# Nanobody design against a bacterial DNA base-flipping protein

The target is a bacterial DNA base-flipping protein, and the binder is a 124-residue nanobody.

Target sequence: MQIDPQTHTLFPRVYDIVRQVPAGKVTTYGDVAQLVGQGCDARIVGYAMAVCPEDVPWQRVINAQGKISLRGEHAEKQRLRLEAEGISFDSRGKIDLKRSRWAGPNGEFAPTQPSLFE

Starting nanobody: QVQLVESVGGLVQPGDSLRLSCAASGPTVNDYLMAWFRQVPGKEREFVSHIFPENIANYADSVEGRFTISRDSAKRTVYLQMNTLAPEDTAAYYCAATDVYGPYARQASFYDSWGQGTLVTVSS

The two are predicted to dock like this:
């Protein structure tokens, strides 16, 4: 009925992960949620971003379609910050995730390499 | 978009309490971030409080400890309990809602659904 403190306890972990995303790379709400684990999902990551500390590079978190989910002037601010970091958007406002997606702290999201003995 | 209707505000004395409600309708409204903003004539709308579906709430510094936001999903209603009211709390209060994730949730421009506003006056 009242506040669910379990959800709030995930926020520090979300921030720790997002701080690791390098300039020139992006991650998704879903990728962050997967790294957090413990029942975290993309919505909880969004809640954490709504109240994130100033040092968290929130601009580097986008949706699974490679697009900014914010609207209006806030979307433009995020776009400009990402462009200043070297991220490109196509004519539909999409980022090429094959090029720009952060592989994760241990390569969890890196493309699979073909076996040399395939 | 959701439709939002605030309760009638009121005229109260300093130190009094008042509870505002916001009835929300529309598909998936219980999944929305809900907020209260207030506005004094001649100024921009000021963030008061917001609450997420998991009942995670945040407050402006000026109201923390005195105001409480809460949500009743069965009634599709969000409440703002305002205690220890002061003349500085006199404003039009607005309910707002959005289904978007992001760090701008304390800014009025982040919300795309709005109530018509209700006046709260704290006599001086």
């Amino acid at each position: 009925m009242q506040i669910d403190p379990q959800t709030h306890t995930l926020f520090p972990r979300v921030y720790d992960i997002v701080r690791q995303v390098p300039a020139g790379k992006v991650t998704t709400y879903g990728d962050v949620a997967q790294l957090v684990g413990q029942g975290c999902d993309a919505r909880i990551v969004g809640y954490a971003m709504a109240v994130c500390p100033e040092d968290v590079p929130w601009q580097r978190v986008i949706n699974a379609q490679g697009k900014i989910s914010l609207r209006g002037e806030h979307a433009e601010k995020q776009r400009l910050r990402l462009e200043a970091e070297g991220i490109s958007f196509d004519s539909r406002g999409k980022i090429d995730l094959k090029r720009s997606r952060w592989a994760g702290p241990n390569g969890e999201f890196a493309p699979t390499q073909p076996s040399l003995f395939e | 978009q959701v439709q939002l209707v605030e309760s009638v505000g009121g005229l109260v004395q300093p130190g009094d309490s008042l509870r505002l409600s916001c009835a929300a309708s529309g598909p998936t409204v219980n999944d929305y971030l809900m907020a209260w903003f207030r506005q004094v004539p001649g100024k921009e709308r000021e963030f008061v409080s917001h609450i997420f579906p998991e009942n995670i709430a945040n407050y402006a510094d000026s109201v923390e400890g005195r105001f409480t936001i809460s949500r009743d999903s069965a009634k599709r209603t969000v409440y703002l309990q305002m205690n220890t009211l002061a003349p500085e709390d006199t404003a039009a209060y607005y309910c707002a809602a959005t289904d978007v994730y992001g760090p701008y949730a304390r800014q009025a421009s982040f919300y795309d659904s709005w109530g018509q506003g209700t006046l709260v006056t704290v006599s001086s």

The target site is largely helical, with aromatic residues (F11, Y29, Y47, W58), aliphatic ones (A50, V51, L70) and charged ones (R43, R71, E73, K77). Numbering is sequential along each chain and follows no antibody scheme.

All structures and outcomes here come from computation rather than experiment. Each step mutates the parent sequence, meaning the best design up to that point.

## 1. Y104->F and A105->S

The interaction made by the Y104->F, A105->S variant is predicted to gain strength over the starting design, which has no reliable pose. In CDR3, F104 rests against target W58, L70, H74 and K77, while S105 hydrogen-bonds to the backbone of target A50. A nonpolar ring and a small polar neighbor plausibly suit this patch, though their effects cannot be separated. Both carry forward.

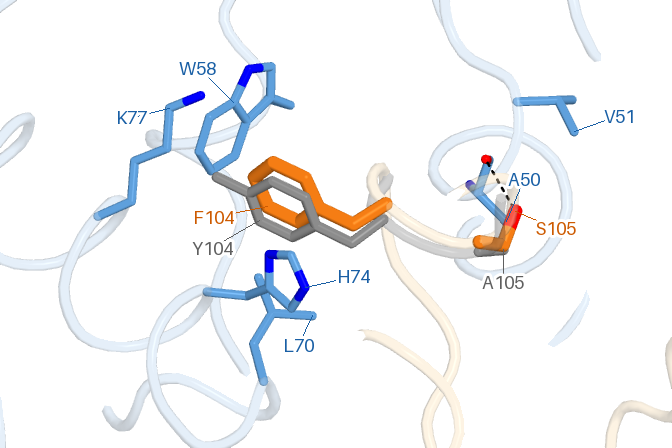
Y104->F and A105->S near target A50, W58, L70, H74 and K77, with old side chains gray, new ones orange and target residues blue. Throughout, dashed lines are the polar contacts of just the one model drawn; a bond that most other predictions lack is treated as absent in the text.

## 2. T98->V, S109->Y and F110->K

As a result of T98->V, S109->Y and F110->K in CDR3, predicted affinity falls sharply. In the parent sequence, T98 grazes target R71, S109 hydrogen-bonds to target E73 and H74, and F110 covers target L70. The variant has no dependable pose, perhaps because tyrosine crowds a polar contact or lysine pairs poorly with leucine.

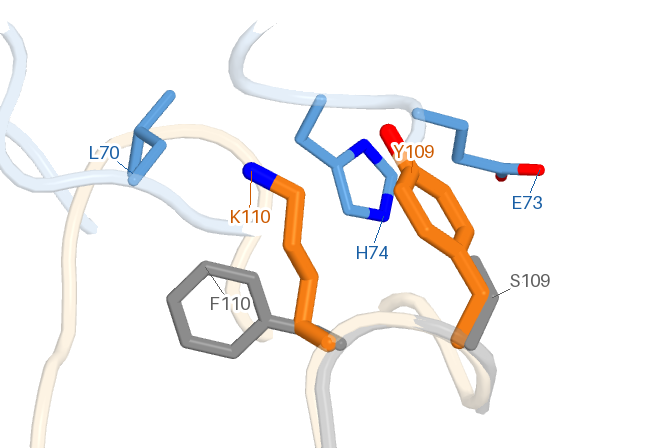
S109->Y and F110->K, overlaid on the parent's pose, with target L70, E73 and H74.

## 3. G102->P

When G102->P is applied in CDR3, binding is expected to weaken. G102 lightly brushes target M49, A50 and L70; with proline, the nanobody cannot be placed reliably. The loop may need glycine's small size or backbone freedom.

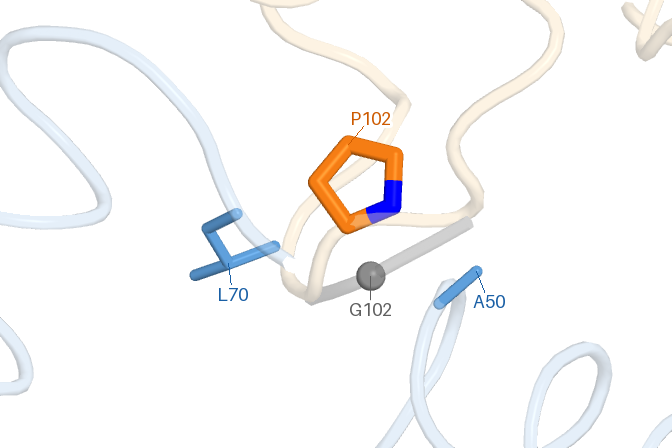
G102->P beside target A50 and L70.

## 4. E54->V and Q107->E

The E54->V, Q107->E variant is predicted to bind more strongly than the parent sequence. In CDR2, position 54 gives up a salt bridge to target R43 and a hydrogen bond to Y47, and now packs against target T7 as well as Y47. Nearby, F52 gains contact with target V51 and I56 with target F11, suggesting that nonpolar packing repays the lost bonds.

In CDR3, E107 turns a faint contact with target H74 into a hydrogen bond, despite the like charge of target E73. Both mutations are kept.

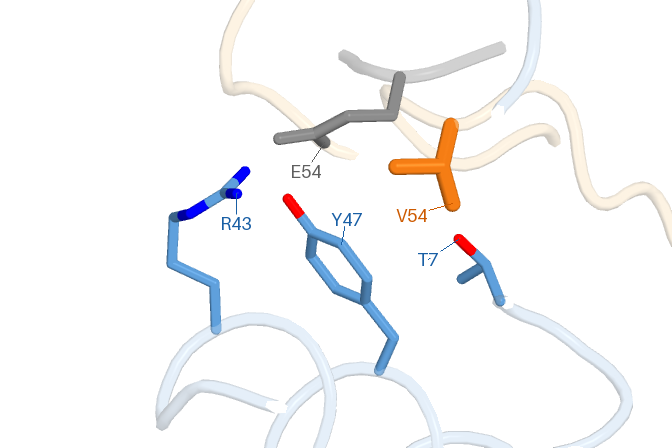
E54->V with target T7, R43 and Y47.

## 5. D99->E, Y101->F and E107->R

With D99->E, Y101->F and E107->R in CDR3, computed affinity drops steeply. Beforehand, D99 forms a salt bridge with target R71, Y101 lies against target G46, Y47 and A50, and E107 hydrogen-bonds to target H74. No trustworthy pose remains, so the longer acid, missing hydroxyl and reversed charge are all possible causes.

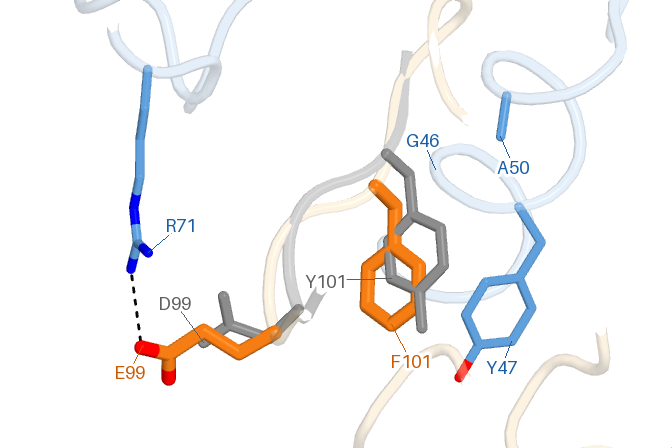
Y101->F and D99->E with target G46, Y47, A50 and R71.

## 6. F52->I, T98->A and Y101->N

Applying F52->I, T98->A and Y101->N is expected to weaken binding. In CDR2, I52 trades target A50 for F11. In CDR3, A98 loses a marginal contact with target R71, N101 keeps only target G46 of tyrosine's partners, and F110 leaves target L70. Thinner CDR3 packing may explain the decline.

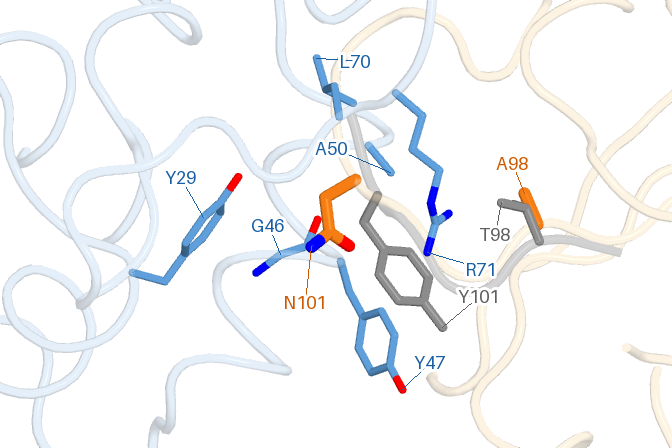
Y101->N and T98->A with target Y29, G46, Y47, A50, L70 and R71.

## 7. G102->T

The modelled interaction of the G102->T variant loses much of its strength against the parent sequence. Threonine adds a branched side chain where glycine skims target M49, A50 and L70, and the pose becomes uncertain. As with proline, space or backbone geometry may be limiting.

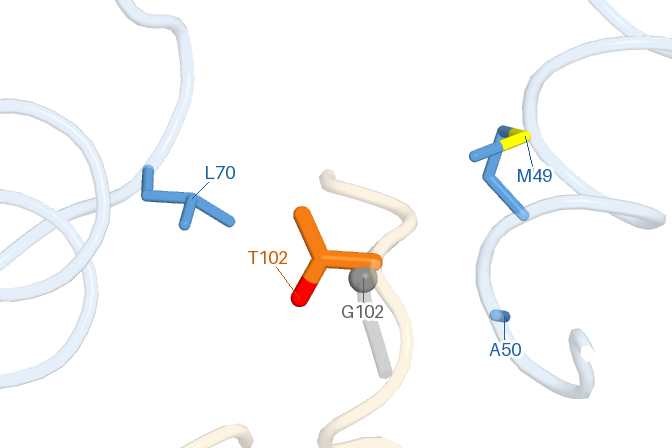
G102->T beside target M49, A50 and L70.

## 8. H50->I, F104->L and S105->Y

As a result of H50->I, F104->L and S105->Y, predicted affinity decreases greatly. Binder H50, in CDR2, only grazes target V51, whereas F104 fills the patch around target W58 and S105 bonds to the target A50 backbone. The variant finds no convincing pose, plausibly because it alters both the ring and its small polar neighbor.

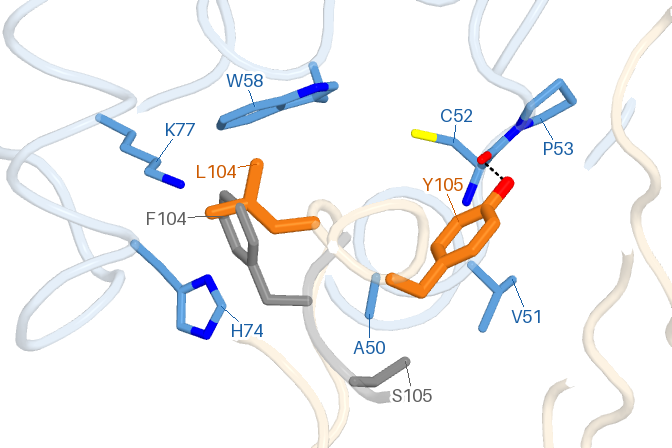
F104->L and S105->Y with target A50, V51, W58, H74 and K77.

## 9. V100->T, G102->P and S105->D

When V100->T, G102->P and S105->D are applied, binding is expected to weaken severely, and no reliable pose emerges. V100 has only glancing contact with target S69 and R71. Proline at 102 is already unfavorable alone, and aspartate probably cannot replace serine's hydrogen bond to the target A50 backbone.

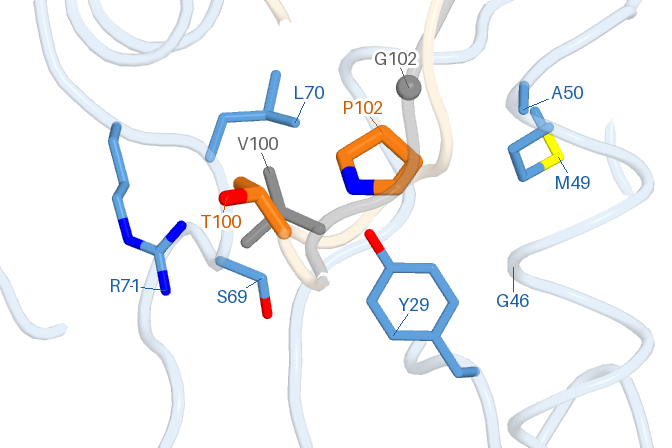
G102->P and V100->T, overlaid on the parent's pose, with target M49, A50, S69, L70 and R71.

## 10. P53->R and F110->I

The P53->R, F110->I variant makes a far weaker predicted interaction than the parent sequence. In CDR2, R53 exchanges proline's packing on target Y47 for contact with target I44 and a salt bridge to target D41. Its neighbors lose their hold on target T7, F11 and V51. Meanwhile, I110 scarcely reaches the target, where F110 covers target L70 and H74. The new salt bridge apparently cannot offset so much lost packing.

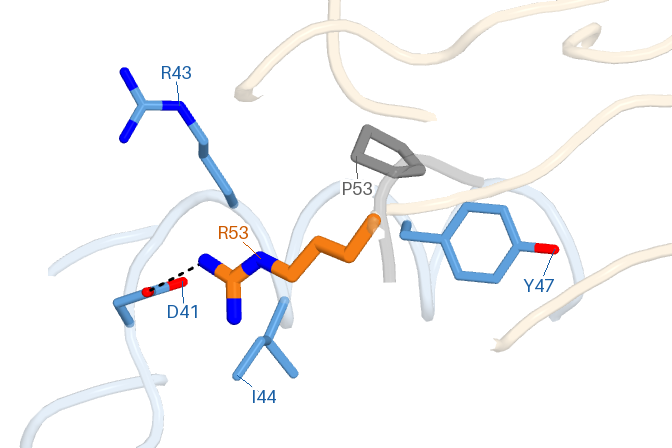
P53->R with target D41, R43, I44 and Y47.

## 11. F52->I

As a result of F52->I alone, computed affinity increases. This CDR2 residue keeps target Y47, releases target A50 and V51, and picks up target F11, so an aliphatic side chain may fit better between the two rings. The mutation is kept, and the loss in step 6 now points to T98->A, Y101->N or both.

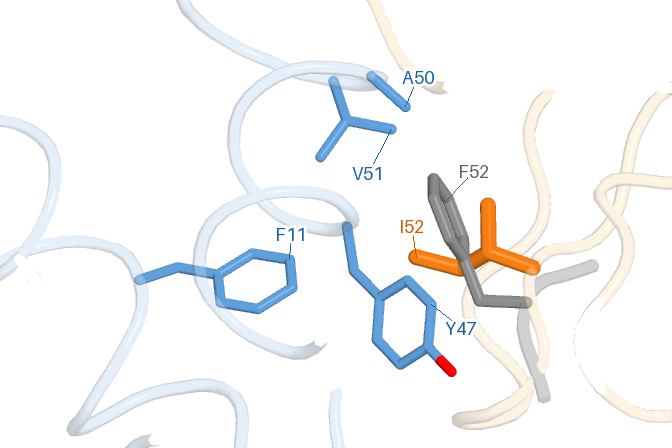
F52->I with target F11, Y47, A50 and V51.

## 12. A57->I and F104->H

With A57->I and F104->H applied, binding is expected to weaken greatly. Position 57 in CDR2 makes no persistent target contact either way. H104 retains target W58 and H74 but loses L70 and K77, suggesting that a smaller, more polar ring serves this patch poorly. Elsewhere, I52 parts from target F11.

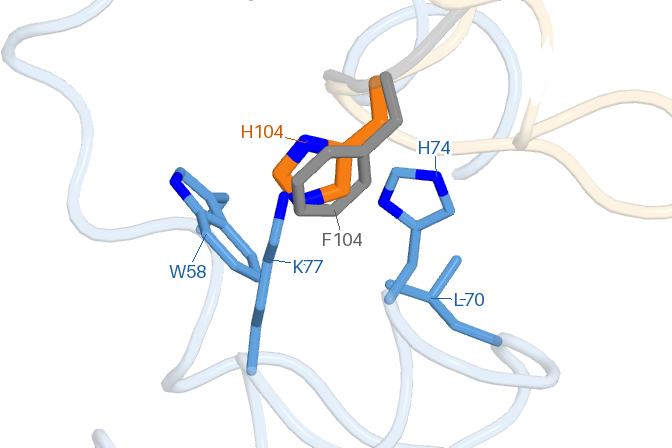
F104->H with target W58, L70, H74 and K77.

## 13. T28->N, I52->L and V100->P

The interaction made by the T28->N, I52->L, V100->P variant is predicted to gain strength over the parent sequence. N28 in CDR1, like the threonine it replaces, has no lasting target contact. L52 holds target F11 and Y47 and adds V51, while position 100 in CDR3 switches from target L70 to Y47.

Binder D31 gains a backbone hydrogen bond to target Y47, and V54 reaches target P5 and H8, although Y101 leaves target Y47 and A50. Proline may stiffen the loop usefully, but no mutation is tested alone. All three carry forward.

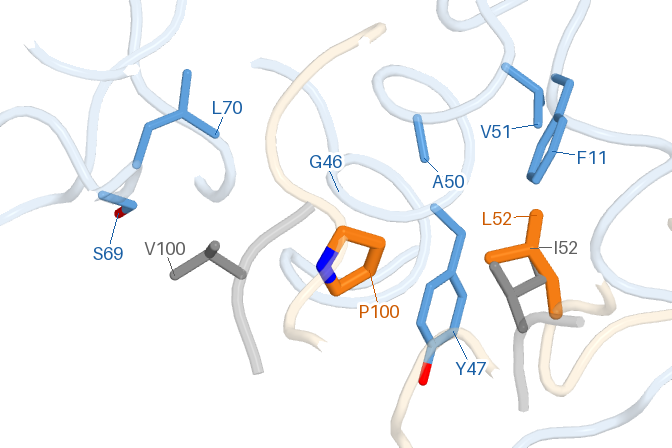
I52->L and V100->P with target F11, Y47, V51 and L70.

## 14. I56->S and G102->F

Following I56->S and G102->F, predicted affinity decreases sharply. In CDR2, S56 keeps target H8 but exchanges V51 for F11. F102 presses on target L70, while D31 loses its bond to target Y47 and Y101 leaves target Y29. Bulk at 102 may displace neighboring contacts, though losing the nonpolar I56 could also matter.

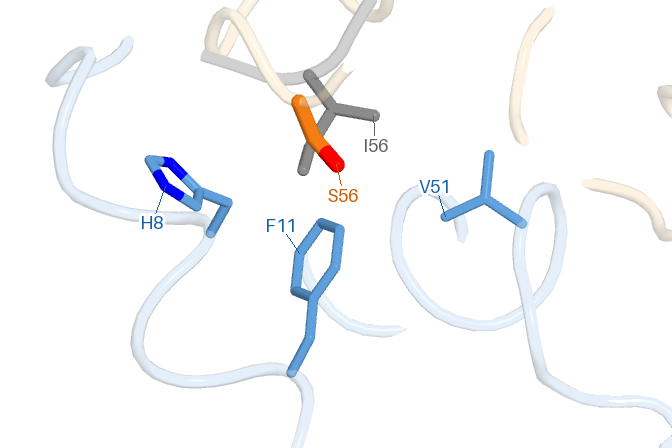
I56->S with target H8, F11 and V51.

## 15. P100->L and Y101->S

When P100->L and Y101->S are applied in CDR3, binding is expected to weaken. L100 moves from target Y47 to L70 and R71. S101 adds a hydrogen bond to the target G46 backbone but lacks tyrosine's reach to target S69 and L70. CDR2 also loses contacts with target P5 and H8, suggesting that the two loops settle together.

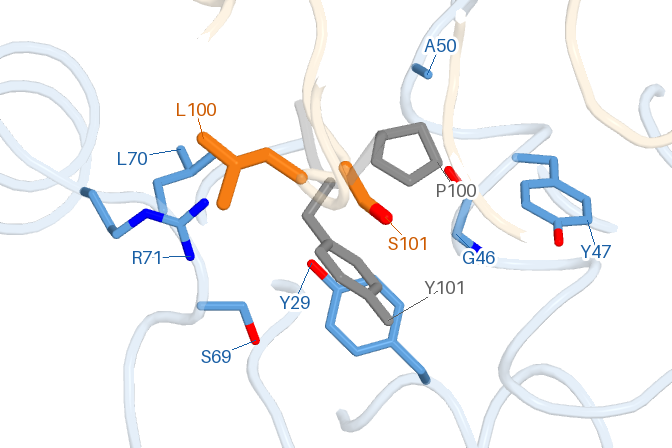
Y101->S and P100->L with target Y29, G46, Y47, S69, L70 and R71.

## What the target wants from a binder

The best design comes from step 13 and is predicted to bind far better than the start. It carries T28->N, F52->L, E54->V, V100->P, Y104->F, A105->S and Q107->E.

Final sequence: QVQLVESVGGLVQPGDSLRLSCAASGPNVNDYLMAWFRQVPGKEREFVSHILPVNIANYADSVEGRFTISRDSAKRTVYLQMNTLAPEDTAAYYCAATDPYGPFSREASFYDSWGQGTLVTVSS

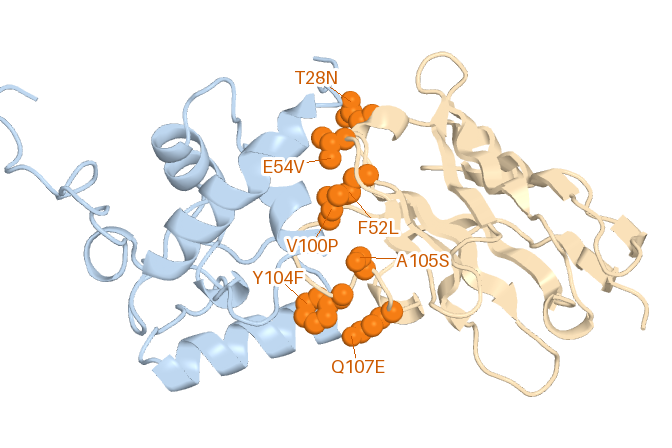
The final complex, with the target pale blue, the binder pale orange and side chains that differ from the start as orange spheres.

The predictions favor compact nonpolar side chains around target Y47 and the adjoining H8, F11 and V51, supplied by binder L52, P53, V54, I56 and P100. They also favor aromatics in CDR3: F104 against target W58 and L70, Y101 spanning target Y29 to L70, and F110 over target L70 and H74.

Polar contacts complete the modelled interface. Binder D31 pairs with target R43, N55 bonds backbone to backbone with target P5, and the small S105 bonds to the target A50 backbone. E107 and S109 hydrogen-bond to target H74 and E73, respectively.

The clearest thing to avoid is replacing G102, since proline and threonine each lower predicted affinity alone. Evidence from combined mutations also argues against shrinking the CDR3 aromatics, placing bulk or charge at 105, and trading packing on target Y47 for a salt bridge.